# Side-chain swaps in a minibinder against a phosphonate-binding protein

The target was the substrate-binding protein of a phosphonate ABC transporter from Pseudomonadota: MRNAVLQLMTTGLLAASLLFPASRADAEPVMAKPLILAVHPYLPPQEIMQRFTPLANYLAKALGRPVQVRIGRDYNEHVEAIGNEQVDLAFIGPSAYVQLTARFGKKPLLARFEVNGQPHLRGVIIVRADSTLQKISDLKGKSFAFGDPSSTMSHVVPLYMLIKAGVPEQALARQQFLGAHRNVALAVLAGDFDAGAVKEETYQEYAGRGLRALATTPPISEHLFVTRANLPGEEIETARRALLRLKDAPNGTVILDGLHKGMTALVPVADGDYDNLRAIERTLEQVQH

The starting design was a 63-residue minibinder: MYDDKGRPLFTDAAELVETLRKIQAKLGPAASLDEIVAALEPYALTDIEKEIALAFHEGDDDQ

Modelled complex:
């Protein structure tokens, strides 16, 4: 009985002194919570991930935090997630940005796209090259193909141009939303629609196959990156600088070209750069009411 | 409308795009091109309509 008690006391003292020092010296730091980079669902999910993951990794290095790409369910959910401060960073198009700021107020801006040296989108109202149509007002009683309802160059700006020319939707014989810009171009080529609206790059892709420009749109400021309003100011500034310097970074031109064919830089942007689009959208709201 | 092999034809690009939307809704947003093509196999497609299906699957570079 007495010898068993002494053995237990001796064993307990030796075990405690050998276990603690080495384990603490080798502990890994706890990783910071990932930032969310939200992207709207304009491409198949694997394509969006391929395009935006290199950018997210570049930003993660600059910020010292992981950055995860999140693809929104639809455009309205994407705008609401940004507006309600549910994502940290976001990629957003011009028309969705105007809607975001009208509903939720201004957000901090990081940068906008520069494509082929231009920080502005342009669009084209296309017809077949053999069409007799000469001007937008000739579209009264004709068929018109739009792209996506939220598209700046495939719906919003072309619809404004139609209305200003006296061709509201009711004056068309038919209109349809065909989704992608290439579907609009192909539908006009097929003769299924008299005219359609596409971005300038899609017009250039198909012009040699028998399309011509009926009209061109005014320039609209490009797609941009924004942050939630309550992101710490130091992180906002770091993200902005990283994006504006991307063209000069190691592998930066590969990252830019991967985001969008022909992308030359990410460049400064101000909220006022979207004021002409706001005027266009106000005109559309007045006609719809 | 049917082709000379009894396969249904699309009236126009709008009917094709609507059919593609229904196929994608059934298969989900990650559907492969092969899955979409398999679902279109019963239809007669023109060369332009094949390009429309490819463009629908690829989507756009911007919105």
């Amino acid at each position: 009985m007495r010898n068993a008690v002494l053995q237990l006391m001796t064993t307990g003292l030796l075990a405690a002194s050998l276990l603690f020092p080495a384990s603490r010296a080798d502990a890994e730091p706890v990783m910071a919570k990932p930032l969310i980079l939200a992207v709207h669902p304009y491409l198949p999910p694997q394509e969006i991930m391929q395009r935006f993951t290199p950018l997210a990794n570049y930003l993660a290095k600059a910020l010292g935090r992981p950055v995860q790409v999140r693809i929104g369910r639809d455009y309205n959910e994407h705008v609401e997630a940004i507006g309600n401060e549910q994502v940290d960073l976001a990629f957003i198009g011009p028309s969705a940005y105007v809607q975001l700021t009208a509903r939720f107020g201004k957000k901090p801006l990081l940068a906008r796209f520069e494509v082929n040296g231009q920080p502005h989108l342009r669009g084209v109202i296309i017809v077949r090259a053999d069409s007799t149509l000469q001007k937008i007002s000739d579209l009264k009683g004709k068929s018109f193909a739009f792209g996506d309802p939220s598209s700046t160059m495939s719906h919003v700006v072309p619809l404004y141009m139609l209305i200003k020319a006296g061709v509201p939707e009711q004056a068309l014989a038919r209109q349809q939303f065909l989704g992608a810009h290439r579907n609009v171009a192909l539908a006009v080529l097929a003769g299924d629609f008299d005219a359609g609206a596409v971005k300038e790059e899609t017009y250039q892709e198909y012009a040699g196959r028998g399309l011509r420009a009926l009209a061109t749109t005014p320039p609209i400021s490009e797609h941009l990156f924004v942050t939630r309003a309550n992101l710490p100011g130091e992180e906002i500034e770091t993200a902005r600088r990283a994006l504006l310097r991307l063209k000069d970074a190691p592998n930066g031109t590969v990252i830019l070209d991967g985001l969008h064919k022909g992308m030359t830089a990410l460049v400064p942007v101000a909220d006022g750069d979207y004021d002409n689009l706001r005027a266009i959208e106000r005109t559309l709201e007045q006609v719809q009411h | 409308m049917y082709d000379d092999k009894g396969r249904p034809l699309f009236t126009d690009a709008a009917e094709l795009v609507e059919t593609l939307r229904k196929i994608q809704a059934k298969l989900g947003p990650a559907a492969s091109l092969d899955e979409i093509v398999a679902a279109l196999e019963p239809y007669a497609l023109t060369d332009i309509e094949k390009e429309i299906a490819l463009a629908f699957h690829e989507g756009d570079d911007d919105q």

The site included a target helix bearing Arg182, Asn183 and a nonpolar patch around Leu186, flanked by Arg174 and Arg209. Nearby lay the target's aromatic Tyr42, Phe91, Phe113, His223 and His260, and a largely polar loop from Asp148 to Met153. The binder set its first and third helices on and beside the nonpolar patch, and extended an acidic tail, residues 58 to 63, toward the aromatic group.

All structures and outcomes here were computed, and no binding was measured. Each design was made from the running best, initially the starting sequence, and compared with it.

## Phe56Leu/Gly59Ser

Phe56Leu/Gly59Ser was strongly disfavored by the calculation. In the binder's third helix, Phe56 had only grazed target Asn183, while Gly59 in the tail had brushed target Tyr42, Leu43 and Arg182. The new design could not be placed reliably, which such light contacts did not explain. The ring may have supported the binder's fold, or glycine may have let the tail bend.

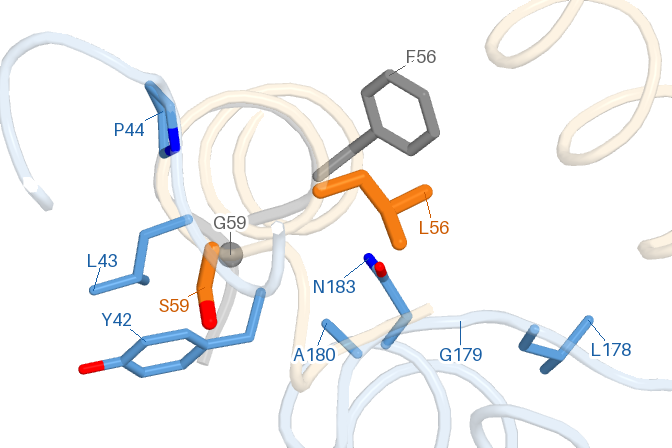
Phe56Leu/Gly59Ser is laid onto the earlier pose near target Tyr42, Leu43 and Asn183, with old side chains gray, new ones orange and target residues blue. Only one of the repeated predictions is pictured each time, with dashes for its possible hydrogen bonds; the text counts only contacts that most of the models share.

## Asp61Ile/Gln63Ala

With Asp61Ile/Gln63Ala, predicted binding was stronger, and both tail swaps were carried forward. Asp61 had formed a salt bridge with target Arg51 and rested against His260. Ile61 instead nestled among target Tyr42, Phe91, Phe113, His223 and His260, its backbone hydrogen-bonded to His223. Ala63 kept only target Asp148 from the glutamine's wider set of partners.

Elsewhere, binder Ile48 reached target Leu189, and binder Asp60 moved against target Lys199 while losing a hydrogen bond to the His181 backbone. A nonpolar side chain plausibly suited the aromatic cluster better than a carboxylate would, although the swaps were not tested separately.

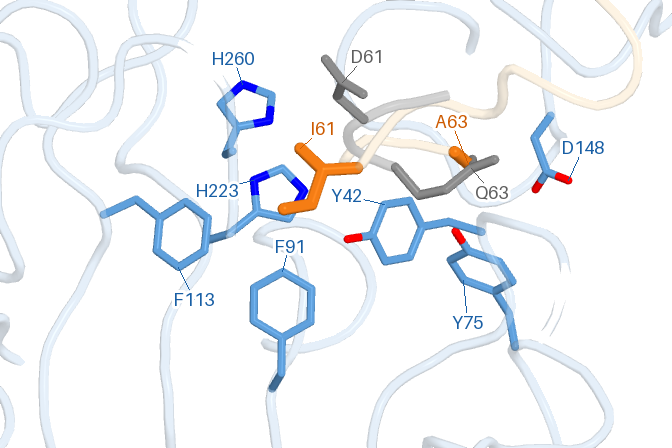
Asp61Ile/Gln63Ala is shown with target Tyr42, Phe91, Phe113, Asp148, His223 and His260.

## Asp12Glu/Ile48Val

Asp12Glu/Ile48Val was predicted to destabilize the complex greatly and was set aside. Asp12, just before the binder's first helix, had paired with target Arg174, and Ile48 in the third helix had covered target Leu186, Leu189 and Ala190. No dependable arrangement emerged for the variant. Both swaps were conservative, but a longer acid could have misaligned the salt bridge, and valine could have left the patch underfilled.

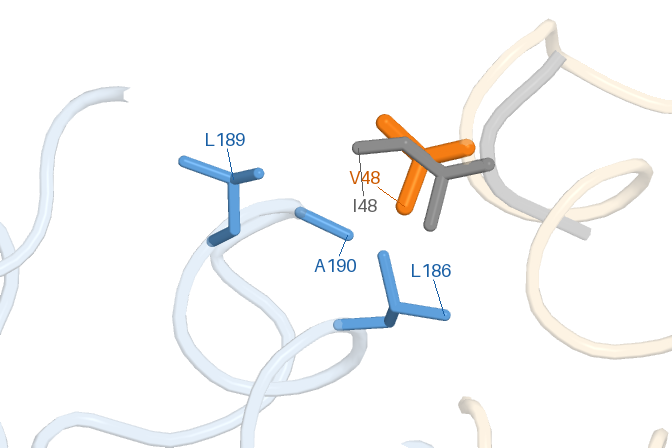
Ile48Val appears beside target Leu186, Leu189 and Ala190.

## Phe56Tyr/Ile61Met

After Phe56Tyr/Ile61Met, the modelled interface deteriorated, and the running best stood. Binder Tyr56 skimmed target Asn183 as phenylalanine had, and Met61 met the same aromatic partners as isoleucine. Neighboring Asp62 lost its backbone hydrogen bonds to target Ser151 and His181, though it gained another bond to His181. Flexible methionine may have held the tail less firmly, but an effect of the tyrosine hydroxyl could not be excluded.

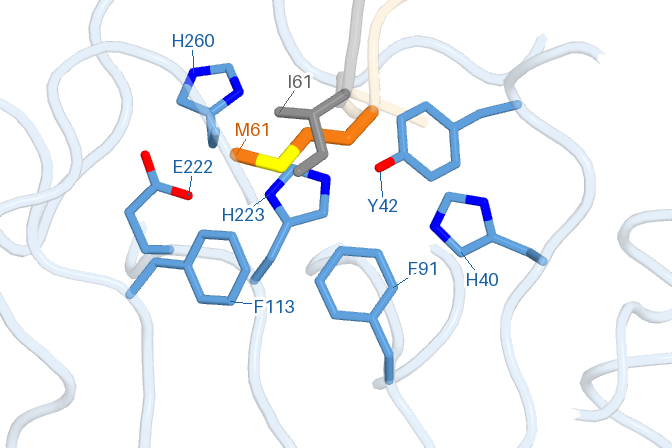
Ile61Met is drawn among target Tyr42, Phe91, Phe113, His223 and His260.

## Glu51Phe/Ala55His

Glu51Phe/Ala55His, both in the binder's third helix, made predicted binding far weaker and was dropped. Glu51 had lain against target Leu186 while forming a salt bridge with Arg209, and Ala55 had sat against target Arg182. The variant's position on the target was uncertain. Phenylalanine could not preserve the charge pair, and histidine may have been too bulky for a space that had held a methyl group.

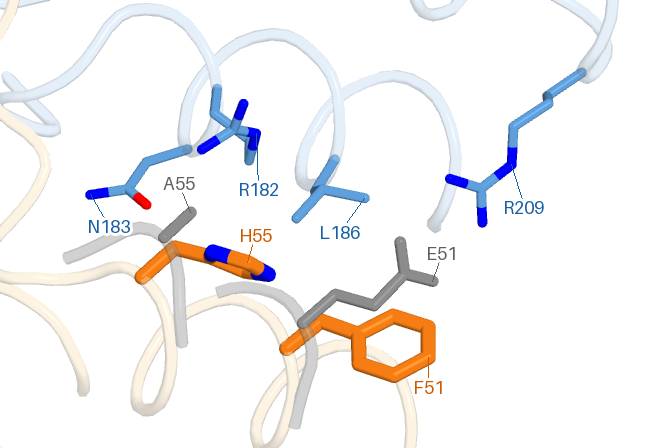
Glu51Phe/Ala55His is shown with target Arg182, Asn183, Leu186 and Arg209.

## Asp12Phe/His57Ser

The loop swaps Asp12Phe/His57Ser were heavily disfavored by the calculation, and neither was kept. Binder Asp12 had touched target Asp192 as well as pairing with Arg174, whereas His57 had made only glancing contact with target Leu43 and Pro44. With no trustworthy model of the new complex, the lost charge pair was the likelier cause, though an unproven one.

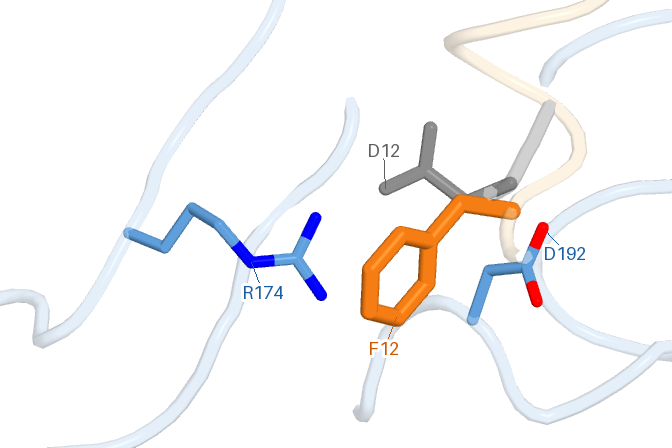
Asp12Phe appears next to target Arg174 and Asp192.

## Asp60Glu/Ala63Asn

With Asp60Glu/Ala63Asn in the tail, the modelled interface deteriorated sharply, leaving the running best unchanged. Asp60 had formed a salt bridge with target Lys199, but the longer Glu60 paired with target Arg182 instead. Residue 63 left target Asp148 for Tyr75 and a backbone-to-backbone hydrogen bond with Gly93. Between them, binder Asp62 lost its hold on target Thr152. The new contacts apparently came at the price of a displaced tail.

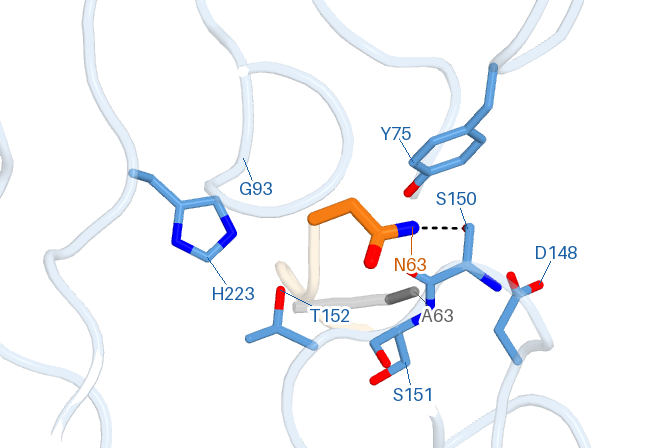
Ala63Asn is shown near target Tyr75, Gly93, Asp148 and Thr152, with the old binder laid onto the new pose.

## Ala30Thr/Glu58Pro

Ala30Thr/Glu58Pro gave much weaker predicted binding and was discarded. Binder loop residue 30 had no lasting target contact in either form. Glu58 had made a salt bridge with target Arg182, whereas Pro58 merely brushed target Asp148. Farther along the tail, Asp60 parted from target Lys199, and Ile61 no longer lay against target His223. Proline probably did harm both by removing a charge and by constraining the backbone.

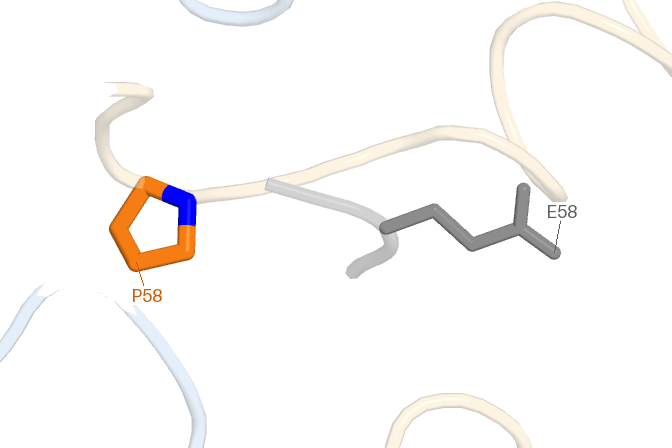
Glu58Pro is shown with the old binder laid onto the new pose and no target residue close enough to draw.

## Ile52Trp/Ala63Val

Ile52Trp/Ala63Val was predicted to destabilize the complex severely, so the running best remained. Ile52 in the binder's third helix had pressed on target Leu186, and the terminal Ala63 on target Asp148. No credible placement was obtained for the variant. Both swaps added bulk, and a tryptophan crowding the helical contact was one plausible explanation.

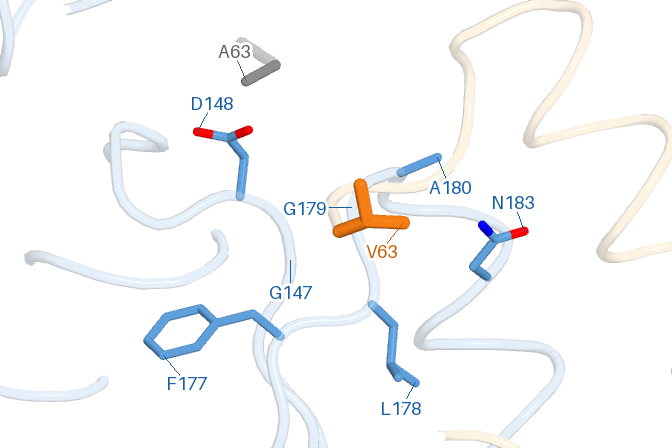
Ala63Val is laid onto the earlier pose near target Asp148, Phe177, Leu178 and Asn183.

## Val17Ser/Gly59Tyr

For Val17Ser/Gly59Tyr, predicted binding was far weaker, and the pair went no further. Val17 in the binder's first helix had made a nonpolar contact with target Leu178, while Gly59 had passed lightly by target Tyr42 and Leu43. The new contacts could not be assigned. Serine was presumably a poor partner for leucine, and this second setback with Gly59 replaced again suggested that the tail needed room or flexibility there.

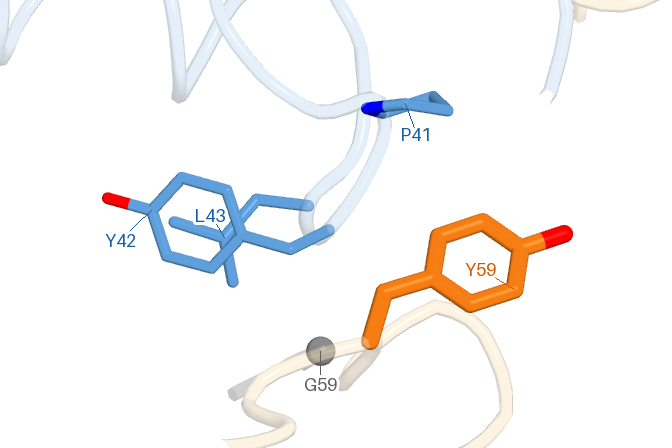
Gly59Tyr is drawn beside target Pro41, Tyr42 and Leu43.

## Asp12Glu/Ala14Val

Asp12Glu/Ala14Val was disfavored by the calculation by a wide margin and was not retained. At the start of the binder's first helix, Ala14 had fitted against target Gln176 and Phe193, close to the salt bridge from Asp12 to target Arg174. The variant yielded no reliable geometry, perhaps because this corner could not take larger side chains. Every design that replaced Asp12 fared much worse, though each carried a second swap.

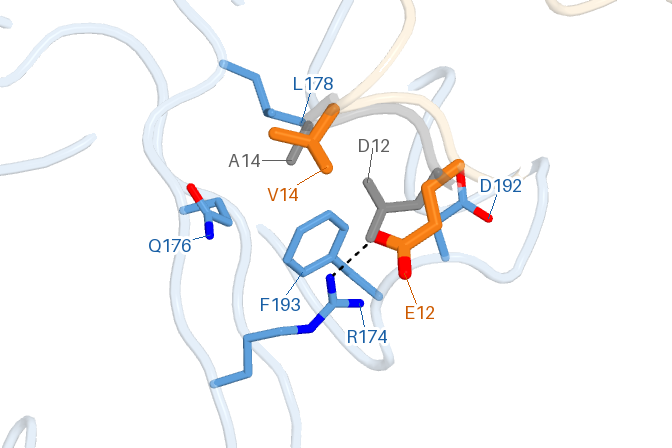
Asp12Glu/Ala14Val appears with target Arg174, Gln176, Asp192 and Phe193.

## Pro29Val/Asp60Thr

Pro29Val/Asp60Thr was predicted to destabilize the complex, and the running best held. Binder loop residue 29 had no persistent target partner before or after. Thr60 gave up the salt bridge to target Lys199 and only grazed Tyr42, Ala180 and His181. Binder Ile61 also lost target Phe113, and Asp62 lost a backbone hydrogen bond to target Ser151. Together with the glutamate design, this suggested that both charge and length mattered at position 60.

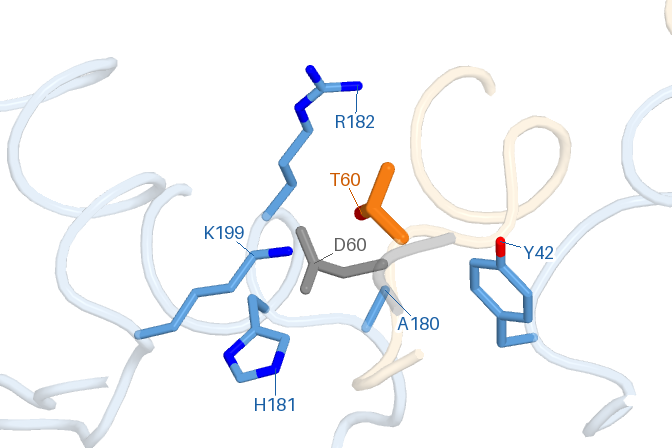
Asp60Thr is shown among target Tyr42, Ala180, His181, Arg182 and Lys199.

## Glu49Gln/Ala63Gln

With Glu49Gln/Ala63Gln, the modelled interface improved, and this design became the running best. Residue 49 in the binder's third helix had no consistent target contact in either form. Gln63, a return to the starting residue, only skimmed target Tyr75, Asp148, Ser150 and Ser151.

Elsewhere, the backbone of binder Ile52 gained a hydrogen bond to target Asn183, and binder Glu58 settled against target Arg182 as Ala55 left it. The swapped residues' own contacts did not explain the gain, which may have reflected a small shift of the helix.

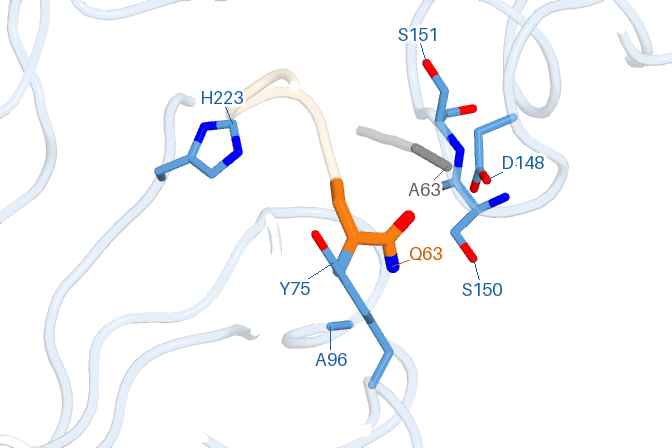
Ala63Gln is shown near target Tyr75, Asp148, Ser150 and Ser151, with the old binder laid onto the new pose.

## Arg21Lys/Glu51Thr

Arg21Lys/Glu51Thr left predicted binding much weaker, and neither swap was adopted. Arg21 in the binder's first helix had hydrogen-bonded to the backbone of target Phe177, which Lys21 scarcely reached. Thr51 still touched target Leu186 but lacked the salt bridge to Arg209. Binder Ile48 also lost target Leu189, and the recent gains at Ile52 and Glu58 disappeared. The two polar links may have helped keep the helices seated.

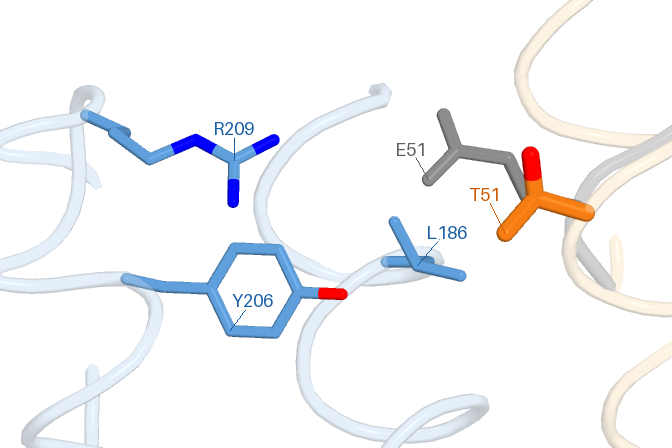
Glu51Thr is drawn with target Leu186, Tyr206 and Arg209.

## The final design

The best design overall came from Asp61Ile/Gln63Ala followed by Glu49Gln/Ala63Gln: MYDDKGRPLFTDAAELVETLRKIQAKLGPAASLDEIVAALEPYALTDIQKEIALAFHEGDIDQ

Its net difference from the start was Glu49Gln/Asp61Ile. Its predicted binding was far stronger, and its interface was modelled with confidence. Of the two changed residues, only Ile61 steadily touched the target, making it the likelier contributor, although no design isolated it.

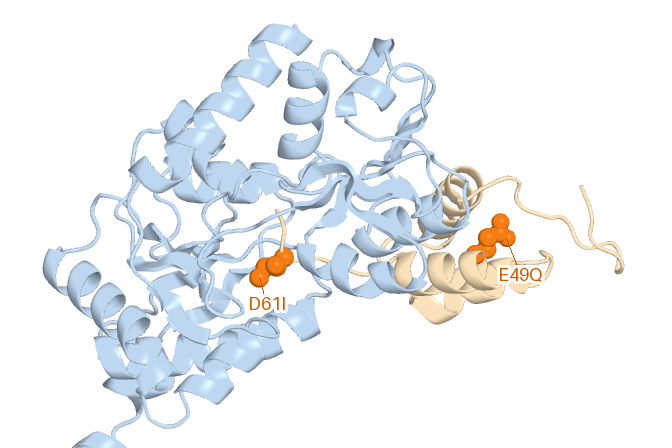
The whole final complex is shown with the target pale blue, the binder pale orange and side chains that differ from the start as orange spheres.

## What this target wants from a binder

The predictions favored nonpolar side chains in two regions. In the binder's tail, isoleucine at 61 suited the target's aromatic cluster. On the binder's helices, Ile48 and Ile52 covered the patch around target Leu186, Val17 met target Leu178, and small alanines at 13 and 14 allowed a close approach.

Around these, the favored designs kept acids facing the target's basic residues: binder Asp12 with Arg174, Glu51 with Arg209, Glu58 with Arg182, and Asp60 with Lys199. Binder Arg21 hydrogen-bonded to the target backbone at Phe177, and binder Asp62 to the target loop from Ser151 to Met153.

The calculation disfavored designs that removed or lengthened the salt-bridging acids, shrank residues 17 or 48, added bulk at 14, 52 or 55, or replaced Arg21, Phe56 or Gly59. Because the swaps came in pairs, each of these cautions remained an inference about the individual position.